Biochemist: The target is a bacterial metallo-beta-lactamase domain-containing protein, with this sequence: MRVTVIGCSGSYPGPESSASCYLVEAELQGRTWRILLDLGSGALGSLQRHVDAGSIDGVFLSHLHADHCLDLCGYYVMRKYHPDGALPRIPVWGPADTAGRMARAYDLEEQPGMNEEFDFIPYGTTAIQIGPFTVTARRVVHPVTAYGLRIEADGRALAYSGDTGLCHGLDDTAREADLFLCEASFMEGAPNPPDLHLTGAEAGSTAQRARSRKLVLTHIPPWHDPERVRAEAEGEYDGPIVLAVPGQVHEV

The starting minibinder is: MKAKDLSPEQLAEARANILQMVLASLYRGYGEEEIEEYVRIQSHESGFDLDDFRAIFLELYREVKAAQ

A model of the two together, with the target as the first chain:
Amino acid sequence: MRVTVIGCSGSYPGPESSASCYLVEAELQGRTWRILLDLGSGALGSLQRHVDAGSIDGVFLSHLHADHCLDLCGYYVMRKYHPDGALPRIPVWGPADTAGRMARAYDLEEQPGMNEEFDFIPYGTTAIQIGPFTVTARRVVHPVTAYGLRIEADGRALAYSGDTGLCHGLDDTAREADLFLCEASFMEGAPNPPDLHLTGAEAGSTAQRARSRKLVLTHIPPWHDPERVRAEAEGEYDGPIVLAVPGQVHEV
Amino acid sequence: MKAKDLSPEQLAEARANILQMVLASLYRGYGEEEIEEYVRIQSHESGFDLDDFRAIFLELYREVKAAQ
């Protein structure tokens, strides 16, 4: 299983990166299966540098802030009005109100909204099977409904924090993950509101407590210095730490 | 946003999200004074009416404490 960083900028696109999107790929019976973790602002353009966007088998949204979902609007257009005819309907997992929110974002009537292009599926407590992937969503802490995601294939585990503060759901998502994609939007010592985001130190301490095998720091806002965020995590975590950059590929 | 204006399904989802905030406050070990400020911040960030948010939060907080 491999993950490609499509976009990793926190809150809004930066000059070097789109907002959140991660391409996860694994083989099953000679076929490459492709899923996305988030599809934030600008990420649809960046995704097309790596794969045919029509080759995506499913989308998993952590939450419905624009920097995690907004490019579903463009993706709706691409799938509905594809030059070779409308593309097949694909599943989109997310919070229960995803279909309605996306229809409003594109100024559509709620029915049909985007339901002809996407099969919107709310997260539950049951693990999701798609191709080689087993996907588990756990509620995390954020002002809006948000989920941490755990992706398992071929005996390997990828954890994705989404946006969250410190909580049990984050710890459970990260537990013994082979690779932990963790947000680090805040800096230590700033007047940070509680339970919105993590500092680099909090990301590092989470990886250490969870015994994750590799930490990838992501969702760093364009106005923060990524090296300072890494330094905070290095103070808390003994394992490998990497700063996410667009185009970066990790074997999980 | 007010609780009376939510459908039963919307209210259930709002309560599930507020429960995560209750659990996070206990994870952080917040005392009484910290909880009051936390409730004000999270009500604002959620766009939820403060009186409704506080009532739901304290109900869930008491339920979680009683189960421990």

Structural biologist: All structures and binding effects here are model predictions, not experimental findings.

Biochemist: Is N17D, in the binder's first helix, likely to strengthen binding?

Structural biologist: No, it probably weakens it. Asn17 hydrogen-bonds to the backbone of the target's Pro143. Aspartate instead forms a salt bridge with the target's Arg139 and a hydrogen bond to its Thr145, while the binder's Glu13 loses Thr145. The two acids may be competing for one site. We keep the starting design.

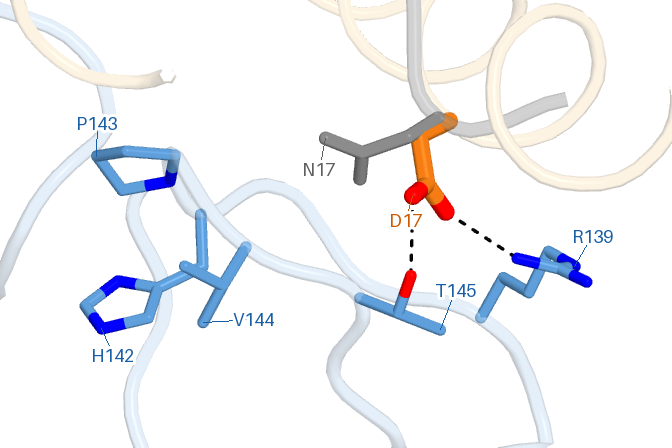
N17D near target Arg139, Pro143 and Thr145, with the old side chain gray, the new one orange and target residues blue. Each close-up shows one of several predicted models, with close polar atoms joined by dashes; the text counts only contacts that most of the models share.

Biochemist: Is N17D together with M21F favourable or unfavourable?

Structural biologist: Strongly unfavourable, by prediction. Asp17 again takes Thr145 from Glu13. One helical turn along, Met21 lies against the target's Pro143, whereas phenylalanine shifts to its Val141 and His142. Since this fares worse than N17D alone, the rigid ring seems a poorer fit, at least alongside Asp17. Neither is kept.

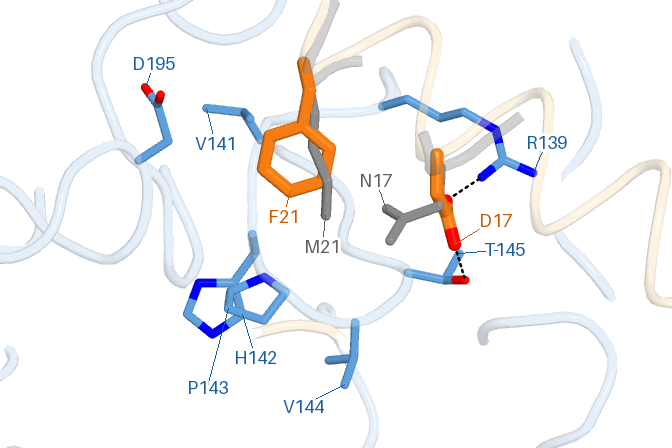
N17D and M21F near target Arg139, Val141, His142, Pro143 and Thr145.

Biochemist: If we introduce E45L in the second helix, should we expect improvement?

Structural biologist: Yes, a large improvement is expected. Glu45 rests against the target's Pro143 and Leu196, while leucine touches only Pro143. The gain therefore probably comes from removing a charge from nonpolar surroundings, where shedding its water is costly. This becomes the working design.

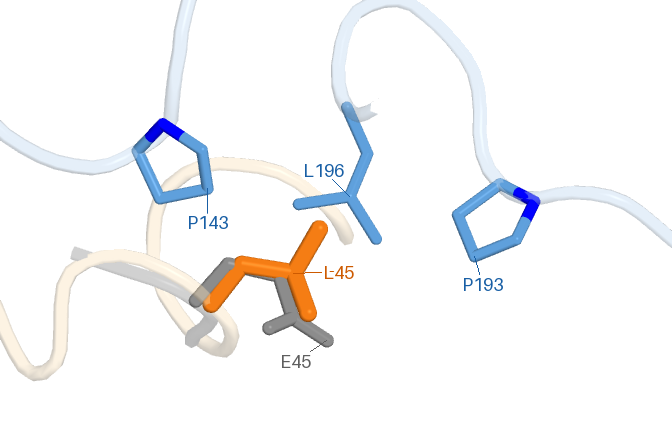
E45L near target Pro143, Pro193 and Leu196.

Biochemist: What's S46R, next door, likely to do to binding?

Structural biologist: Likely diminish it. Ser46 hydrogen-bonds to the target's Pro143 backbone. Arginine keeps that bond and adds packing against the proline, so the contacts don't explain the decline. Serine stays.

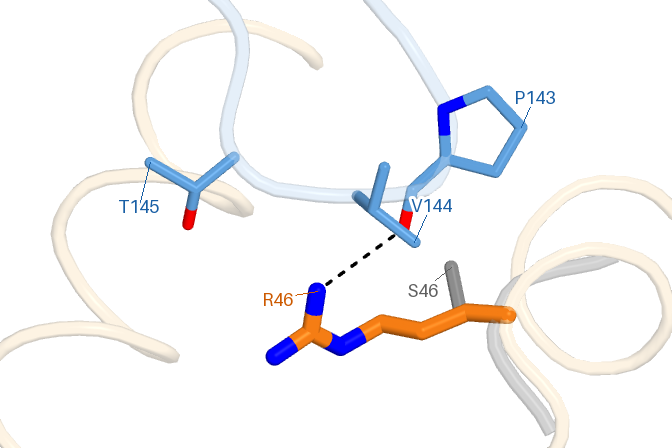
S46R near target Pro143, Val144 and Thr145.

Biochemist: Is the interaction likely to be reinforced by S46R with F48M?

Structural biologist: No, likely badly undermined. Arg46 retains the backbone bond, and neither phenylalanine nor methionine at loop position 48 steadily touches the target. The larger drop might reflect Phe48 supporting the binder's own fold, but that is inference. Both are discarded.

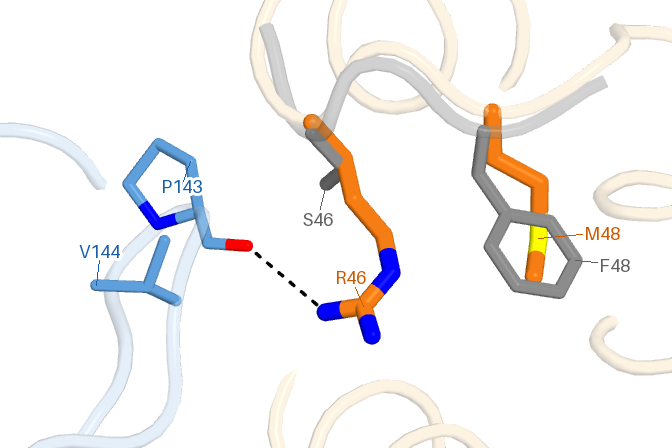
S46R and F48M, with target Pro143 and Val144.

Biochemist: Would E32D, in the second helix, hurt the binder's grip?

Structural biologist: No, predicted binding holds steady. The side chain shortens but keeps its charge, and neither version makes lasting target contact. The binder's Tyr27 picks up packing against the target's Asp171, without evident benefit. The working design is unchanged.

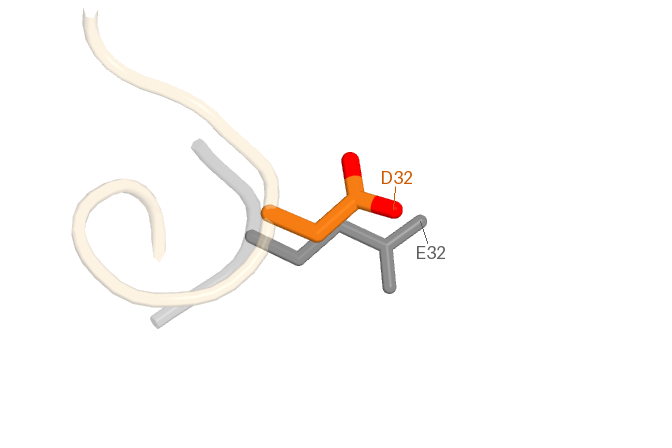
E32D, with no target residue close enough to draw.

Biochemist: Is R28M, in the first helix, likely to strengthen binding?

Structural biologist: No, it probably weakens it severely. Arg28 lies against the target's Asp195 and forms a salt bridge with it. Methionine is long but uncharged, and the variant has no reliable predicted placement on the target. That suggests the charge pairing matters, so Arg28 stays.

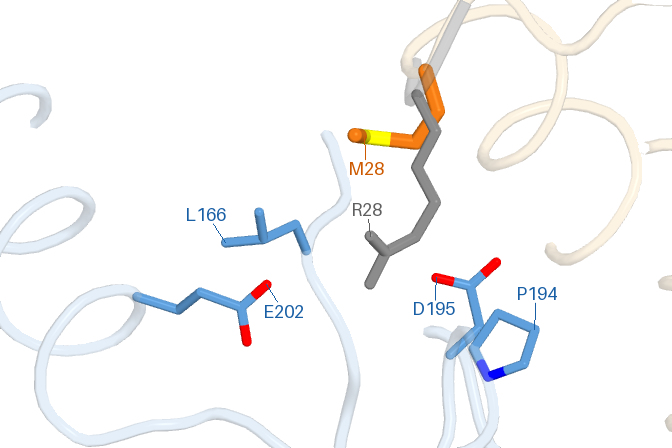
R28M laid onto the earlier design's pose, near target Leu166, Pro194, Asp195 and Glu202.

Biochemist: Are Y27L and S46F together favourable or unfavourable?

Structural biologist: Very unfavourable, according to the model. Tyr27, in the first helix, nestles against the target's Leu166, Cys167 and His168 and hydrogen-bonds to its Asp171 and Arg209. Leucine lacks the hydroxyl for that, and phenylalanine likewise lacks the hydroxyl of Ser46. No convincing complex emerges, and the blame can't be divided. Neither is kept.

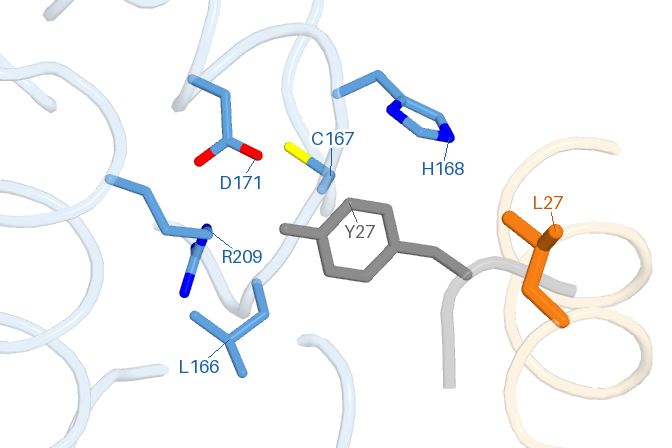
Y27L near target Leu166, Cys167, His168, Asp171 and Arg209.

Biochemist: With Y27E alone, should we expect improvement?

Structural biologist: No, expect a steep decline. Glutamate could in principle pair with the target's Arg209, but it gives up the ring and may be repelled by the target's Asp171. The binding arrangement again becomes uncertain. This site seems to prefer a ring with a neutral polar tip, so Tyr27 remains.

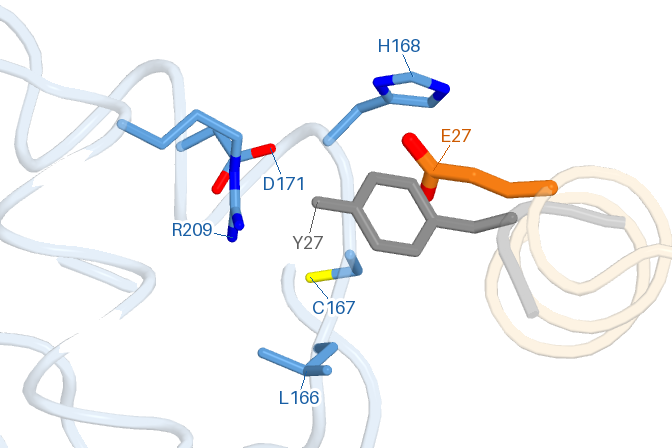
Y27E laid onto the earlier design's pose, near target Leu166, Cys167, His168, Asp171 and Arg209.

Biochemist: What are G31T and S46R likely to do together?

Structural biologist: Likely diminish binding sharply. Position 31, between the helices, makes no steady target contact either way, though threonine may restrict the turn. Arg46 touches the target's Pro143 but bonds to its His142 backbone instead. The binder's Met21 loses Pro143, and Arg28 no longer packs against the target's Asp195. We drop both.

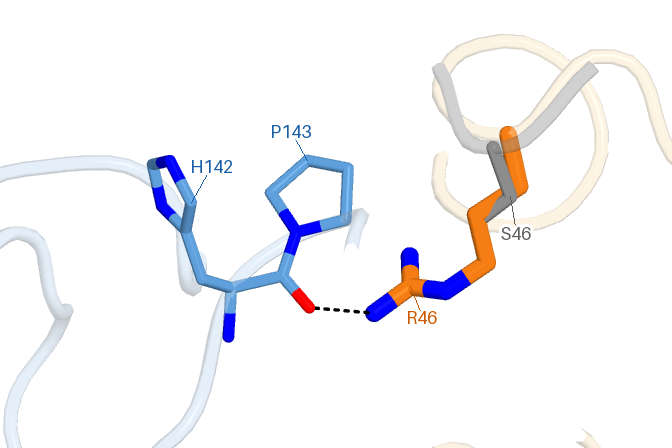
S46R near target His142 and Pro143.

Biochemist: Is the interaction likely to be reinforced by E32D with S46R?

Structural biologist: No, likely greatly undermined. Asp32 stays clear of the target, Arg46 again bonds to the His142 backbone, and Arg28 again loses its packing on Asp195. E32D looks neutral alone, yet the pair fares worse than S46R, which these shifts don't clearly explain. Neither goes forward.

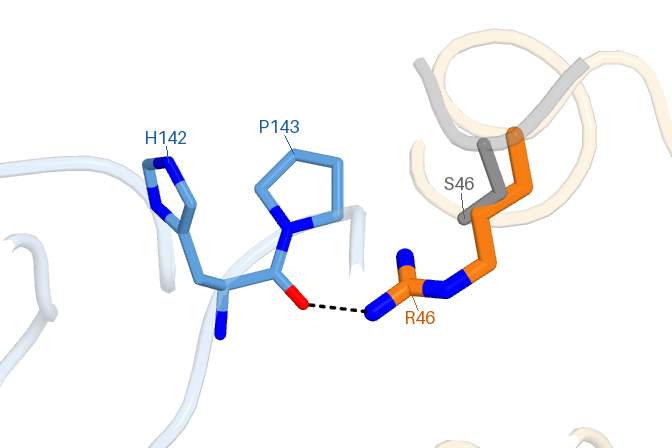
S46R beside target His142 and Pro143.

Biochemist: Would R28K with Q42M hurt the binder's grip?

Structural biologist: No, it is predicted to improve it. Lys28 preserves the salt bridge to the target's Asp195, though with less packing. In the second helix, Gln42 hydrogen-bonds to the target's Pro194 backbone; methionine trades that for packing against Pro143, Pro194 and Asp195, plausibly suiting the nonpolar proline rings. Tyr27 also gains packing on Asp171. Neither substitution can be credited alone, and both enter the working design.

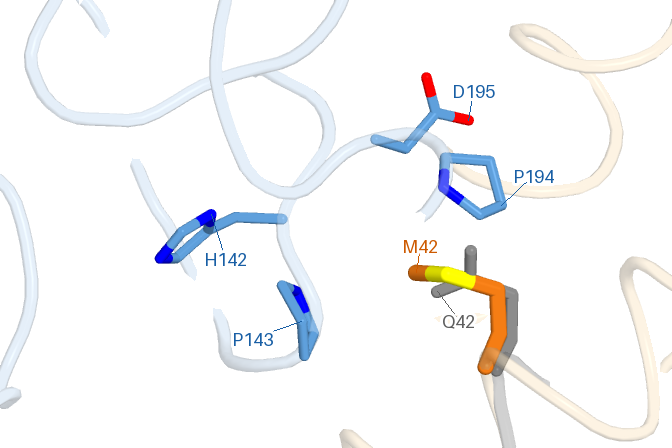
Q42M near target His142, Pro143, Pro194 and Asp195.

Biochemist: Are Y38G and M42Y, both in the second helix, likely to strengthen binding?

Structural biologist: No, they probably weaken it. Tyr38 covers the target's Pro194 and Asp195 and hydrogen-bonds to the latter; glycine only grazes Pro194 and may loosen the helix. Tyr42 gives up Pro194 but bonds to the target's His142 and Asp195 backbones. The binder's Asn17 and Gln20 gain contacts, while Met21 loses Pro143. The gains apparently don't offset the losses, so neither is kept.

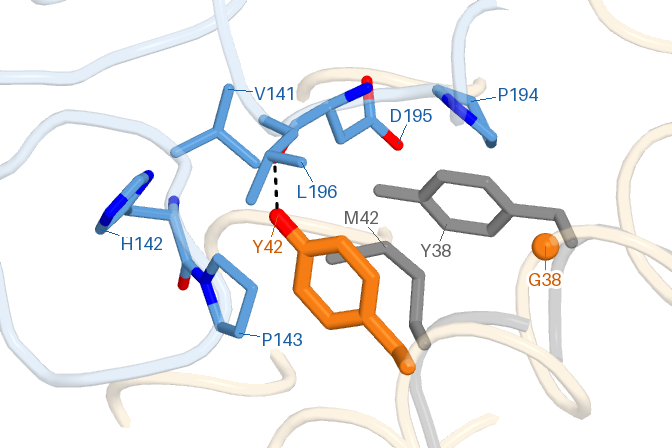
Y38G and M42Y near target His142, Pro143, Pro194 and Asp195.

Biochemist: Is E13F, in the first helix, favourable or unfavourable?

Structural biologist: Predicted to be strongly unfavourable. Glu13 forms a salt bridge with the target's Arg139 and a hydrogen bond to its Thr145. Phenylalanine can make neither, which may be why the model finds no dependable way to seat the binder. Glu13 stays.

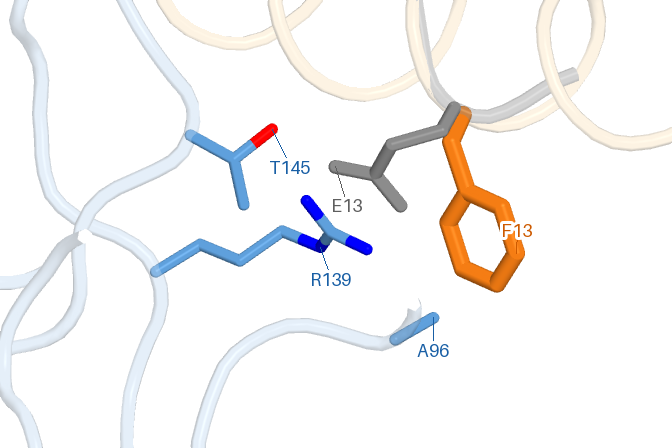
E13F laid onto the earlier design's pose, near target Ala96, Arg139 and Thr145.

Biochemist: If we introduce I41V in the second helix, should we expect improvement?

Structural biologist: No, expect no meaningful change. Both residues touch the target's Pro194, so isoleucine's extra carbon seems dispensable. This round leaves the working design as it is.

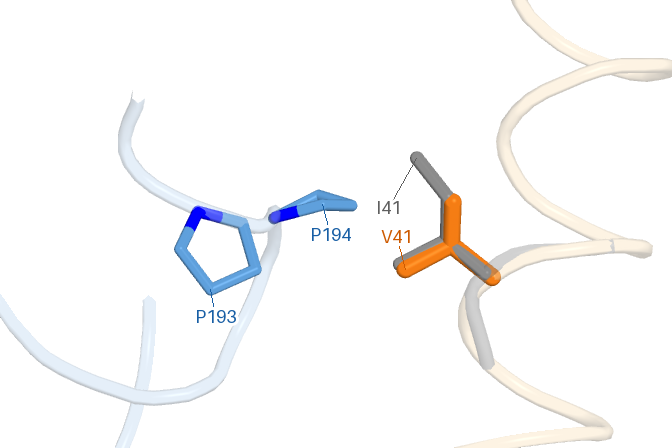
I41V near target Pro193 and Pro194.

Biochemist: Which design comes out best?

Structural biologist: The one carrying R28K, Q42M and E45L, with a confidently modelled interface and predicted binding far better than at the start: MKAKDLSPEQLAEARANILQMVLASLYKGYGEEEIEEYVRIMSHLSGFDLDDFRAIFLELYREVKAAQ

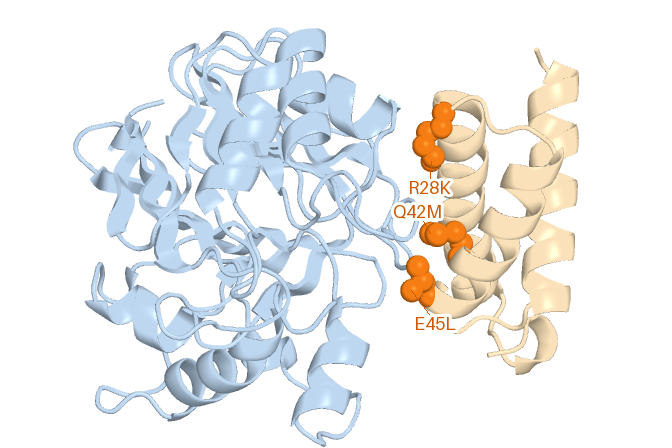
The final complex, with the target pale blue, the binder pale orange and the side chains that differ from the start as orange spheres.

Biochemist: So what does this target want from a binder?

Structural biologist: The predictions favour polar anchors around a nonpolar centre. The anchors are Glu13 for the target's Arg139 and Thr145, Tyr27 for its Leu166 to His168 stretch, Asp171 and Arg209, and a positive charge at 28 for its Asp195, which Tyr38 also bonds to. Around the target's Pro143 and Pro194, they favour aliphatic side chains at binder positions 21, 41, 42 and 45, with Leu45 the clearest single gain. Small, neutral Asn17 and Ser46 suit the backbone near Pro143.

They argue against stripping an anchor of its charge or ring, adding an acid at 17, leaving one at 45, or putting arginine at 46. Gly31 and Phe48 are safer left alone, though they are only changed alongside S46R. Extra contacts by themselves are no guarantee of better predicted binding.